The binder in this run covered a patch of strands, loops and helix on an FAD-binding FR-type domain-containing protein from Corynebacterium. That surface mixes aromatic and aliphatic side chains with arginines and other charged groups. Nothing was measured at the bench, and every structure and outcome here came from a predictive model.

Target sequence: MVFGSNNFSDIQLTDWPQREKSDALTVTVANVERVAPDLLEISVVAPELRDHQLVGPDEFFGLLMPGPGKDYVPLTTTRVSNLRAQLAALPDAVRPDLRWYTVRSLDRAAGTLSFLLVTHGVSDASDTDIGPALRWALRVAPGDTCGIYPANGLWFRREPKPGTSQLLVADPTAAPSVAAILEFLEQFHPAELAAADVVFAATTNDEFEPGLVERWQSRVRSLALVTAQQDRLLEAVVSELRSHERPESVWCCGERDLAAGVRRFAVQEWGIDPKNVTFSAFWIRGQARG

The starting design was a 93-residue minibinder, which the model could not place reliably on the target.

Starting sequence: SIIRLVERLLKHFKNMTGTQVMHKLYKIISEMKKMLKKKGNKDKKLKKLIKRIEKFTEHIEKNFPEPDAKLSKKDKKVIKKLLKDVLKYLRKQ

Modelled complex:
């Protein structure tokens, strides 16, 4: 995934990965590939990506997608204090939809950026219960244009020292972030990789990148794949976590109730200081998927 | 130092995501609780300030923003006053 130390602005990364300035880039779709039954890998290219540096391994970006039958119109501002407000002010004819994804790989020599998109069991863009990103991804072809707006990351090395432990919890929407974090640790901080505990939580295995468990289970301290129905998934994850030693820090992202519940368990049951728990909602159950 | 943490947050919170603000606030709470313990848990004003920060932080958490979302205009007003009150207290110590 990462192709050398110059892909990152800071390989020590001991504080929040923040981008000081960002602009939307116009990019061209180079490839759309189904890499698992419910997972797409999408690659985009632009000359500007040859000079792009990631602020951290879980750097996320805004995907700016034109509506059906419309061309992407590049954003012209170089500073955006509230991207959603700026988009809302655009005329309907040129307003893109916005969704956030993790940079899964960056090839600076090729100017190529790739990300993973969960399809949630949908294969037809005419499905009425899908959001704009999934609807776009199911119709998009190589050569089409869209925008990306690079932003921040969430993960950093909290007070690193030999043997510092950490827990990473992700559902399939956040699993690309964990994979990127583990690759960063493997390349730059391998002793910390060996002290990481990983829990992947899902309703199905069809939404994870191929070979994810096999790639990492012997490299990290522990790796568990927890499968349950969505309304019981948090309970199943918490049950798994009770068999673990308390980590020094927690990163937990995915569906809102899962992320918030793992954070609550870490603070209330394990007694971890909230400053050592990072959590974020990537989606909310009961709202449009994608 | 805790004063520097509060000063930096006060300077930058308008451009931070809600998640980033929550993280910084939890760090400030942790340091203020350490200070309270050193005072034998007897500083009534410090206790009240800690509770105000905790309540605001829980409010942000409950309204869990998108990864890149900034604080609302209303919440920006509240955190600004809260951090100024905390600084005023800390600078008298």
């Amino acid at each position: 995934m990462v192709f050398g130390s110059n892909n990152f602005s800071d390989i020590q990364l001991t504080d929040w990965p923040q981008r000081e300035k960002s602009d939307a880039l116009t990019v061209t779709v180079a490839n759309v590939e189904r890499v698992a039954p419910d997972l797409l890998e999408i690659s985009v290219v632009a000359p500007e990506l040859r000079d792009h540096q990631l602020v951290g391994p879980d750097e996320f970006f805004g995907l700016l997608m034109p509506g059906p039958g419309k061309d992407y119109v590049p954003l012209t501002t170089t500073r955006v204090s509230n991207l959603r407000a700026q988009l809302a002010a655009l005329p309907d004819a040129v307003r893109p939809d916005l969704r956030w994804y993790t940079v899964r790989s960056l090839d600076r020599a090729a100017g190529t950026l790739s990300f993973l998109l969960v399809t949630h069991g949908v294969s037809d863009a005419s499905d009425t219960d899908i959001g704009p990103a999934l609807r776009w991804a199911l119709r998009v072809a190589p050569g089409d244009t869209c925008g990306i707006y690079p932003a921040n990351g969430l993960w950093f090395r909290r007070e690193p020292k030999p043997g510092t432990s950490q827990l990473l919890v992700a559902d399939p929407t956040a699993a690309p972030s964990v994979a990127a974090i583990l690759e960063f640790l493997e390349q730059f901080h391998p002793a910390e990789l060996a002290a990481a505990d990983v829990v992947f939580a899902a309703t199905t295995n069809d939404e994870f990148e191929p070979g994810l468990v096999e790639r990492w289970q012997s490299r990290v301290r522990s790796l568990a794949l927890v499968t349950a129905q969505q309304d019981r998934l948090l309970e199943a994850v918490v049950s798994e976590l009770r068999s673990h030693e308390r980590p020094e820090s927690v990163w937990c992202c995915g569906e809102r109730d899962l992320a918030a519940g793992v954070r609550r368990f870490a603070v209330q049951e394990w007694g971890i200081d909230p400053k050592n728990v990072t959590f974020s909602a990537f989606w909310i159950r009961g709202q449009a998927r994608g | 130092s805790i004063i520097r943490l509060v000063e930096r947050l006060l300077k930058h919170f308008k451009n931070m995501t809600g998640t980033q603000v929550m993280h910084k606030l939890y760090k400030i709470i942790s340091e203020m609780k350490k200070m309270l313990k050193k005072k034998g848990n007897k500083d009534k004003k410090l206790k009240k300030l800690i509770k105000r920060i905790e309540k605001f932080t829980e409010h942000i958490e409950k309204n869990f923003p998108e990864p890149d979302a900034k604080l609302s205009k209303k919440d920006k007003k509240v955190i600004k006053k809260l951090l100024k009150d905390v600084l005023k207290y800390l600078r008298k110590q």

## Variant 1: Leu71Gln

For Leu71Gln, in a loop of the binder, the predicted verdict was that binding worsened. The substitution traded a hydrophobic side chain for a polar amide. Neither version had a dependable pose, so there were no contacts to explain the difference. The starting design remained the running best.

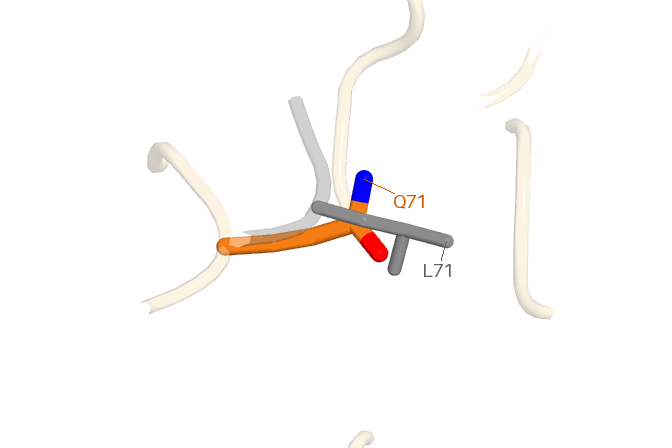
Leu71Gln, with no target residue near enough to draw; close-ups show the old side chain in gray, the new one in orange and target residues in blue. Dashes in these pictures mark polar contacts in a single prediction; the text goes by what most predictions agree on, which may be fewer bonds.

## Variant 2: Lys24Leu

The model placed Lys24Leu, in the binder's second helix, above the running best. The complex now had a credible pose, yet Leu24 made no persistent contact with the target. Leucine favors helices and carries no charge, so it may have steadied the binder's fold, though the contacts could not establish that. Leu24 was carried forward.

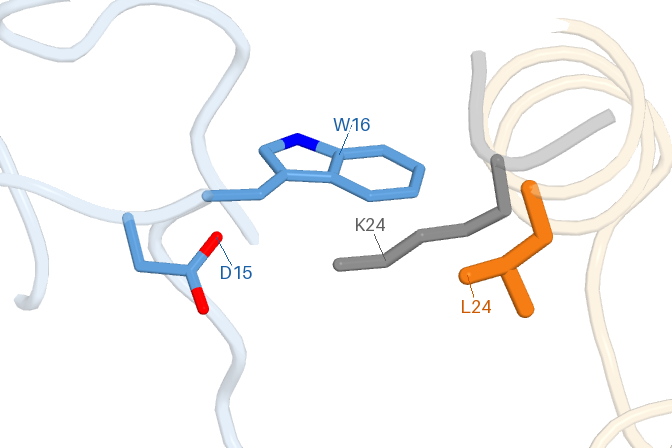
Lys24Leu, with target Asp15 and Trp16.

## Variant 3: Glu61Leu

With Glu61Leu, in the third helix, predicted binding was on a par with the running best. Glu61 had lain against target Arg263 and Phe279 and formed a salt bridge with the arginine. Leucine kept both packing contacts without the charge pair, while binder Gln20 lost its packing against target Trp16. The salt bridge therefore seemed dispensable, at least with a side chain that still covered the same surface. Glu61 stayed.

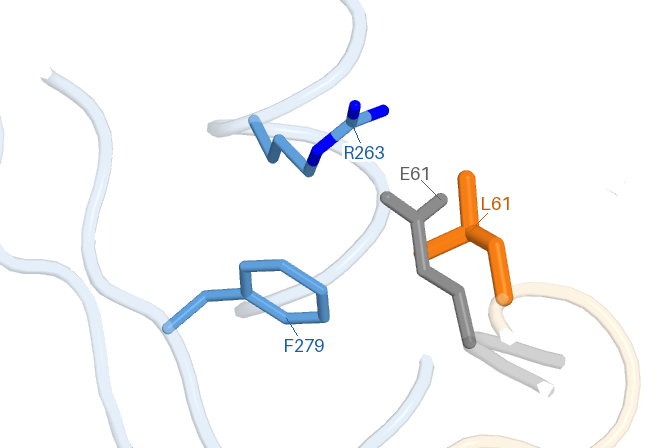
Glu61Leu, with target Arg263 and Phe279.

## Variant 4: Glu61Pro

The Glu61Pro variant was predicted to bind far less avidly than the running best. Where glutamate had met target Arg263 and Phe279, proline left the model unable to settle on a pose. Since leucine had been tolerated, the lost charge was an unlikely cause. Proline lacks the backbone amide hydrogen that a helix needs, and it probably distorted this one. The substitution was dropped.

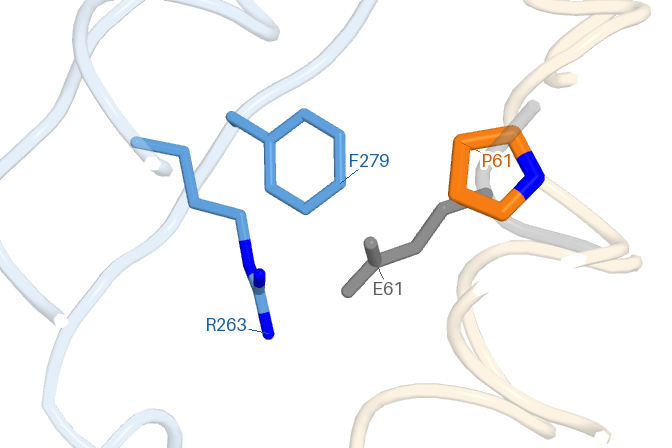
Glu61Pro laid onto the earlier design's pose, with target Arg263 and Phe279.

## Variant 5: Tyr26Phe

Tyr26Phe, in the second helix, appeared inconsequential for predicted binding. Tyrosine had hydrogen-bonded to target Arg263 and rested against Arg263, Pro274 and Lys275. Phenylalanine preserved that packing but lost the hydrogen bond, and binder Gln20 let go of target Gln18. This suggested that the hydroxyl added little to what the ring supplied. Tyr26 was retained.

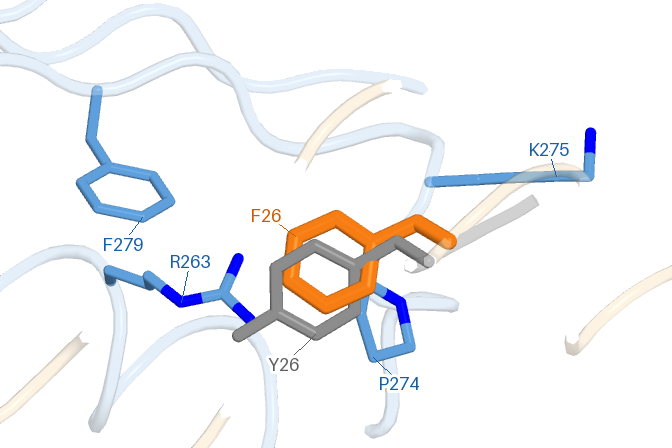
Tyr26Phe, with target Arg263, Pro274, Lys275 and Phe279.

## Variant 6: Pro67Leu

For Pro67Leu, in the loop after the third helix, the computed verdict was improved binding. Proline had contacted target Phe60 and Trp100, and leucine reached Leu154 as well. Binder Asp68 also gained a salt bridge with target Arg84 and a hydrogen bond to Trp100, while binder His23 met target Phe156.

The longer side chain plausibly filled this hydrophobic patch better, and removing the proline ring may have freed the backbone to position Asp68. Leu67 joined Leu24 in the running best.

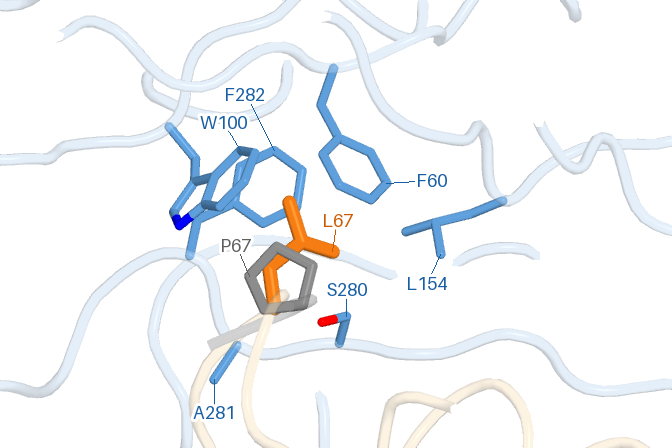
Pro67Leu, with target Phe60, Trp100, Leu154 and Phe282.

## Variant 7: Glu66Gly and Leu71Gln

The model ranked the pair of loop substitutions Glu66Gly and Leu71Gln below the running best. Glu66 had only grazed target Arg84 and Ala281, and glycine brushed Ser280 and Ala281. Neither residue at binder position 71 held a lasting contact. Binder Phe64 picked up target Ala259 and Ala260, and Leu67 reached target Phe282, so the contacts did not account for the decline. This variant alone could not apportion blame, and neither substitution was kept.

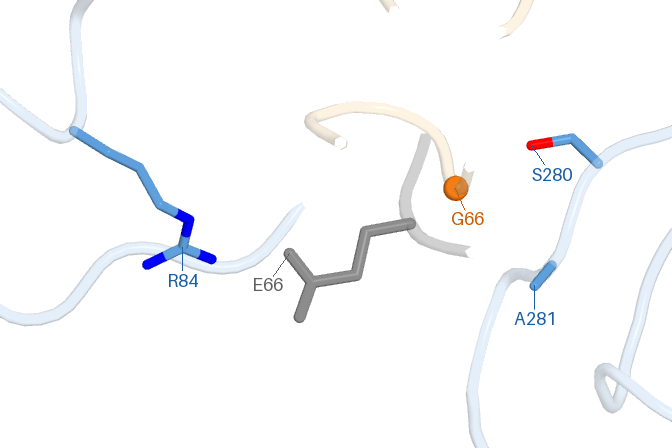
Glu66Gly, with target Arg84, Ser280 and Ala281.

## Variant 8: Glu66Gly

Taken alone, Glu66Gly gave predicted parity with the running best. Glycine again exchanged one set of glancing contacts for another. Binder Pro65 gained a backbone hydrogen bond to target Ser280 and packing against Ala281, and Leu67 met target Phe282, without a net benefit. The preceding loss thus pointed to Gln71, alone or in combination with glycine. The running best was unchanged.

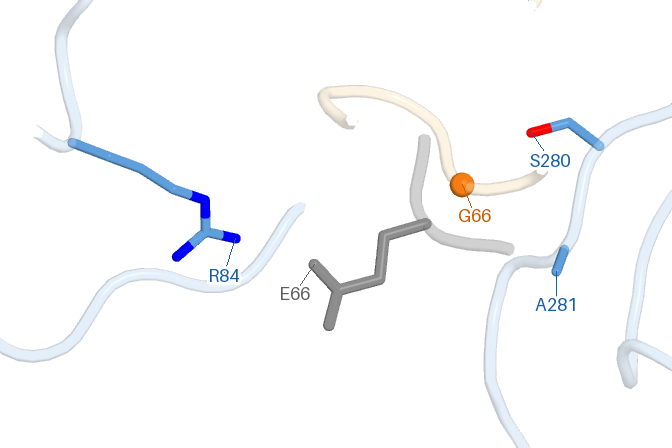
Glu66Gly as a single substitution, with target Arg84, Ser280 and Ala281.

## Variant 9: Arg8Lys

The Arg8Lys variant, altered in the first helix, was expected to bind less avidly than the running best. Arginine had just skimmed target Gln18, and lysine had no consistent partner. With the charge conserved and so marginal a contact lost, the interface offered no convincing explanation. Arg8 stayed.

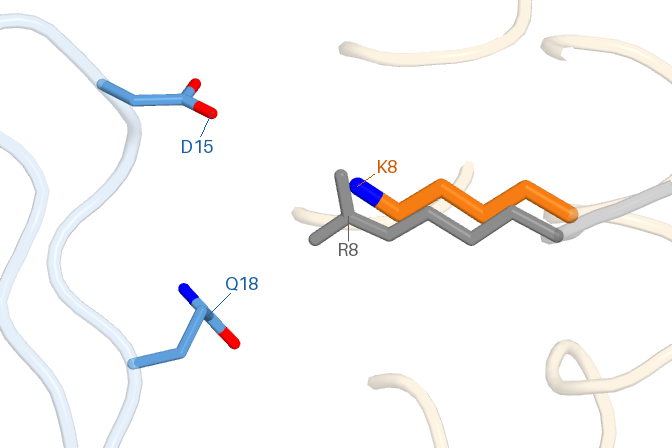
Arg8Lys, with target Asp15 and Gln18.

## Variant 10: Arg8His and Lys27Met

Together, Arg8His and Lys27Met appeared to leave predicted binding about where it was. Histidine also gave up the faint contact with target Gln18, which argued against that contact as the reason for lysine's result. In the second helix, Lys27 had formed a salt bridge with target Asp15, whereas methionine merely brushed target Lys275. Binder Thr19 also lost touch with target Trp16. The salt bridge looked nonessential, although opposing effects of the two substitutions could have cancelled. Neither was adopted.

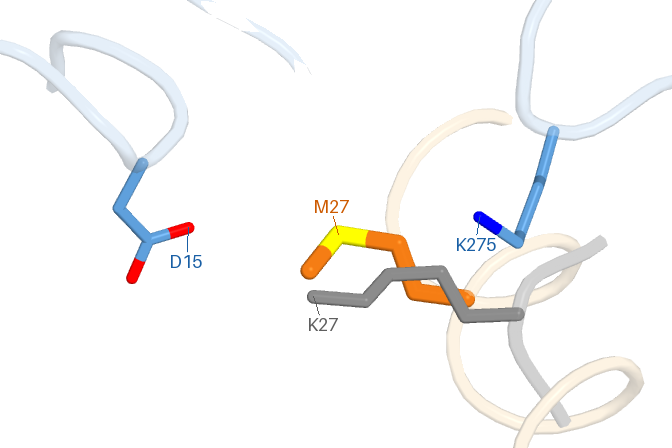
Lys27Met, with target Asp15 and Lys275.

## Variant 11: Lys70Val

For the loop substitution Lys70Val, the predicted verdict was that binding held steady. Lysine had hydrogen-bonded to the backbone of target Ser81, which a valine side chain cannot do, and valine only grazed Asn82. Binder Asn15 gained contact with target Ser81, and Phe64 with target Ala259 and Ala260. Meanwhile, binder Thr19 and Gln20 left target Trp16, and His23 left target Phe156. These gains and losses may have balanced. Lys70 remained.

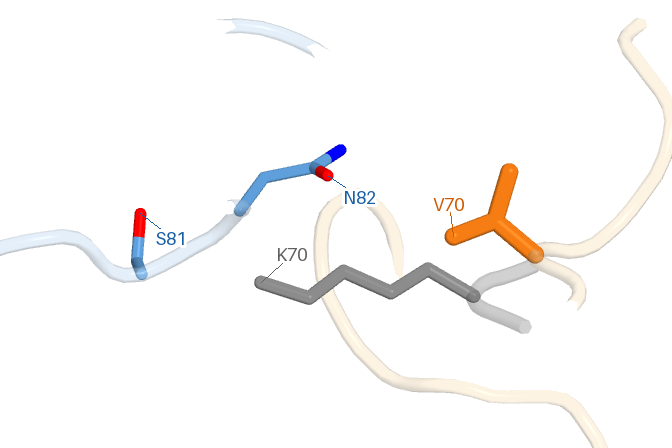
Lys70Val, with target Ser81 and Asn82.

## Variant 12: Tyr26Ile and Pro65Ile

The model put the combination of Tyr26Ile and Pro65Ile far below the running best. Ile26 still lay against target Pro274 and Lys275 but had no hydrogen bond to Arg263. In the loop, Pro65 had contacted target Arg256 and Ile284 and shared a main-chain hydrogen bond with Ala281. Ile65 kept only Ile284. Binder His23 shifted from target Phe156 to Thr278 and Phe279, and Thr19 lost target Trp16.

Phenylalanine had already done without the hydrogen bond at position 26. Likelier causes were the loss of the aromatic ring or of a loop shape set by proline, but the two could not be separated. Both substitutions were discarded.

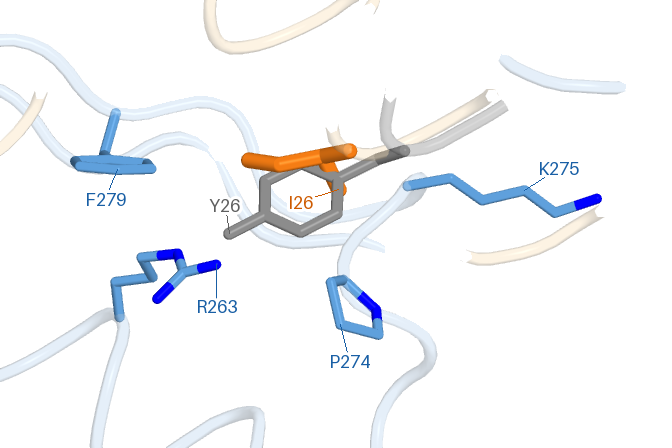
Tyr26Ile, with target Arg263, Pro274, Lys275 and Phe279.

## Variant 13: Glu66Phe

For Glu66Phe, the predicted result was a draw with the running best. In place of glutamate's slight contacts with target Arg84 and Ala281, the ring settled against Phe282, Trp283 and Ile284. That looked like a good hydrophobic match, yet glycine, glutamate and phenylalanine all fared alike, suggesting that this side chain contributed little. Glu66 was left in place.

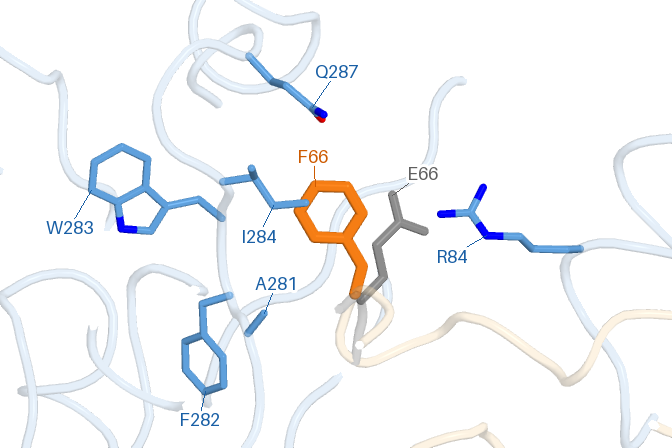
Glu66Phe, with target Arg84, Ala281, Phe282, Trp283 and Ile284.

## Variant 14: Thr19Val and Leu71Gln

The variant carrying Thr19Val and Leu71Gln was predicted to bind far more avidly than the running best. In the second helix, valine sat against target Trp16 as threonine had, while Gln71, like leucine, had no regular target partner. Binder Pro65 gained packing against target Phe279 and Ala281 and a backbone hydrogen bond to Ser280.

Valine is nearly the same shape as threonine, with a methyl replacing the hydroxyl, which should suit a tryptophan ring. Because Gln71 had featured in two earlier losses, Val19 was the likelier source of the gain. It was never tested alone, however, and the two may have cooperated. Both were carried forward.

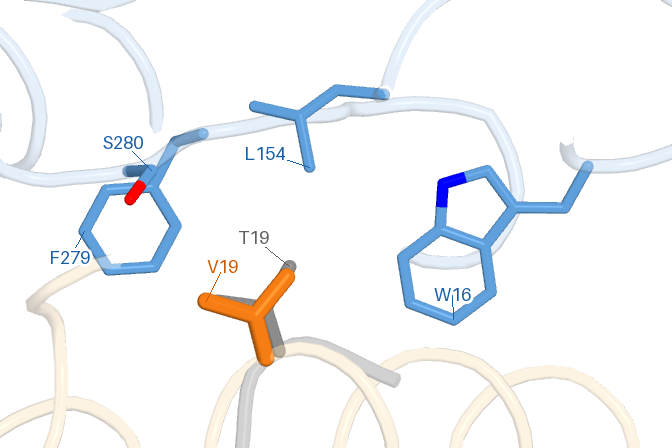
Thr19Val, with target Trp16, Leu154, Phe279 and Ser280.

## Variant 15: His12Asn

His12Asn, in the first helix, appeared to make no real difference to predicted binding. Neither side chain engaged the target consistently, as expected of a position outside the interface. His12 stayed.

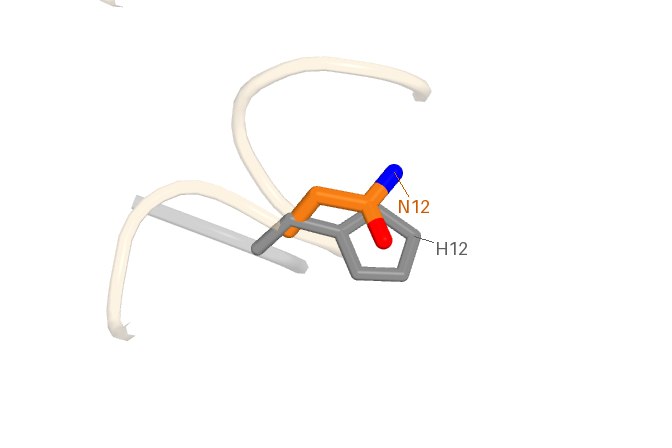
His12Asn, with no target residue near enough to draw.

## The resulting design

The best design was variant 14, which carried Thr19Val, Lys24Leu, Pro67Leu and Leu71Gln. Its predicted binding was far better than that of the start, and its interface was modelled with confidence.

Final sequence: SIIRLVERLLKHFKNMTGVQVMHLLYKIISEMKKMLKKKGNKDKKLKKLIKRIEKFTEHIEKNFPELDAKQSKKDKKVIKKLLKDVLKYLRKQ

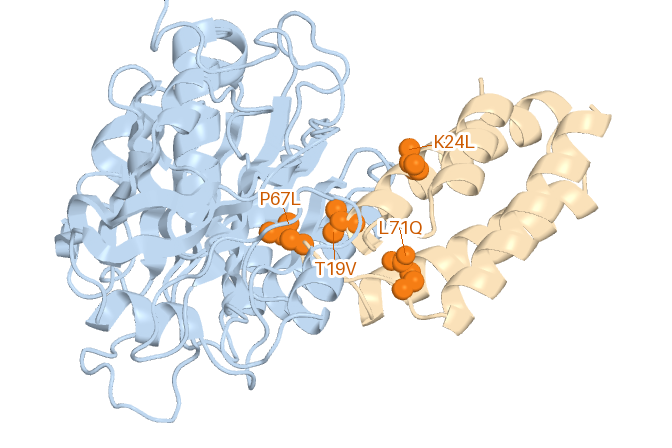
The whole final complex, with the target in pale blue, the binder in pale orange and side chains that differ from the start as orange spheres.

## What the target favored

The predictions favored nonpolar side chains against the target's aromatic patches. On the binder's second helix, Val19, Gln20 and His23 gathered around target Trp16, and Met22 met target Phe279. In the loop, Leu67 lay against target Phe60, Leu154 and Phe282, and Asp68 engaged target Arg84 and Trp100, though that aspartate was never varied. Leucine was also preferred to lysine at binder position 24, despite making no lasting contact.

The safest choices elsewhere were an aromatic ring at binder position 26, facing target Arg263, Pro274 and Lys275, and proline at 65, along target Phe279 to Ala281. Position 61 accepted glutamate or leucine, both compatible with a helix, against target Arg263 and Phe279. Positions 12, 66 and 70 tolerated the changes tried.

The model disfavored proline at binder position 61, lysine at 8, and isoleucines at 26 and 65 together, and it favored Gln71 only in the company of Val19. Several salt bridges and hydrogen bonds could be lost at little predicted cost, and added contacts did not reliably help. The predictions leaned instead toward an intact helix and well-fitted hydrophobic side chains at positions 19 and 67.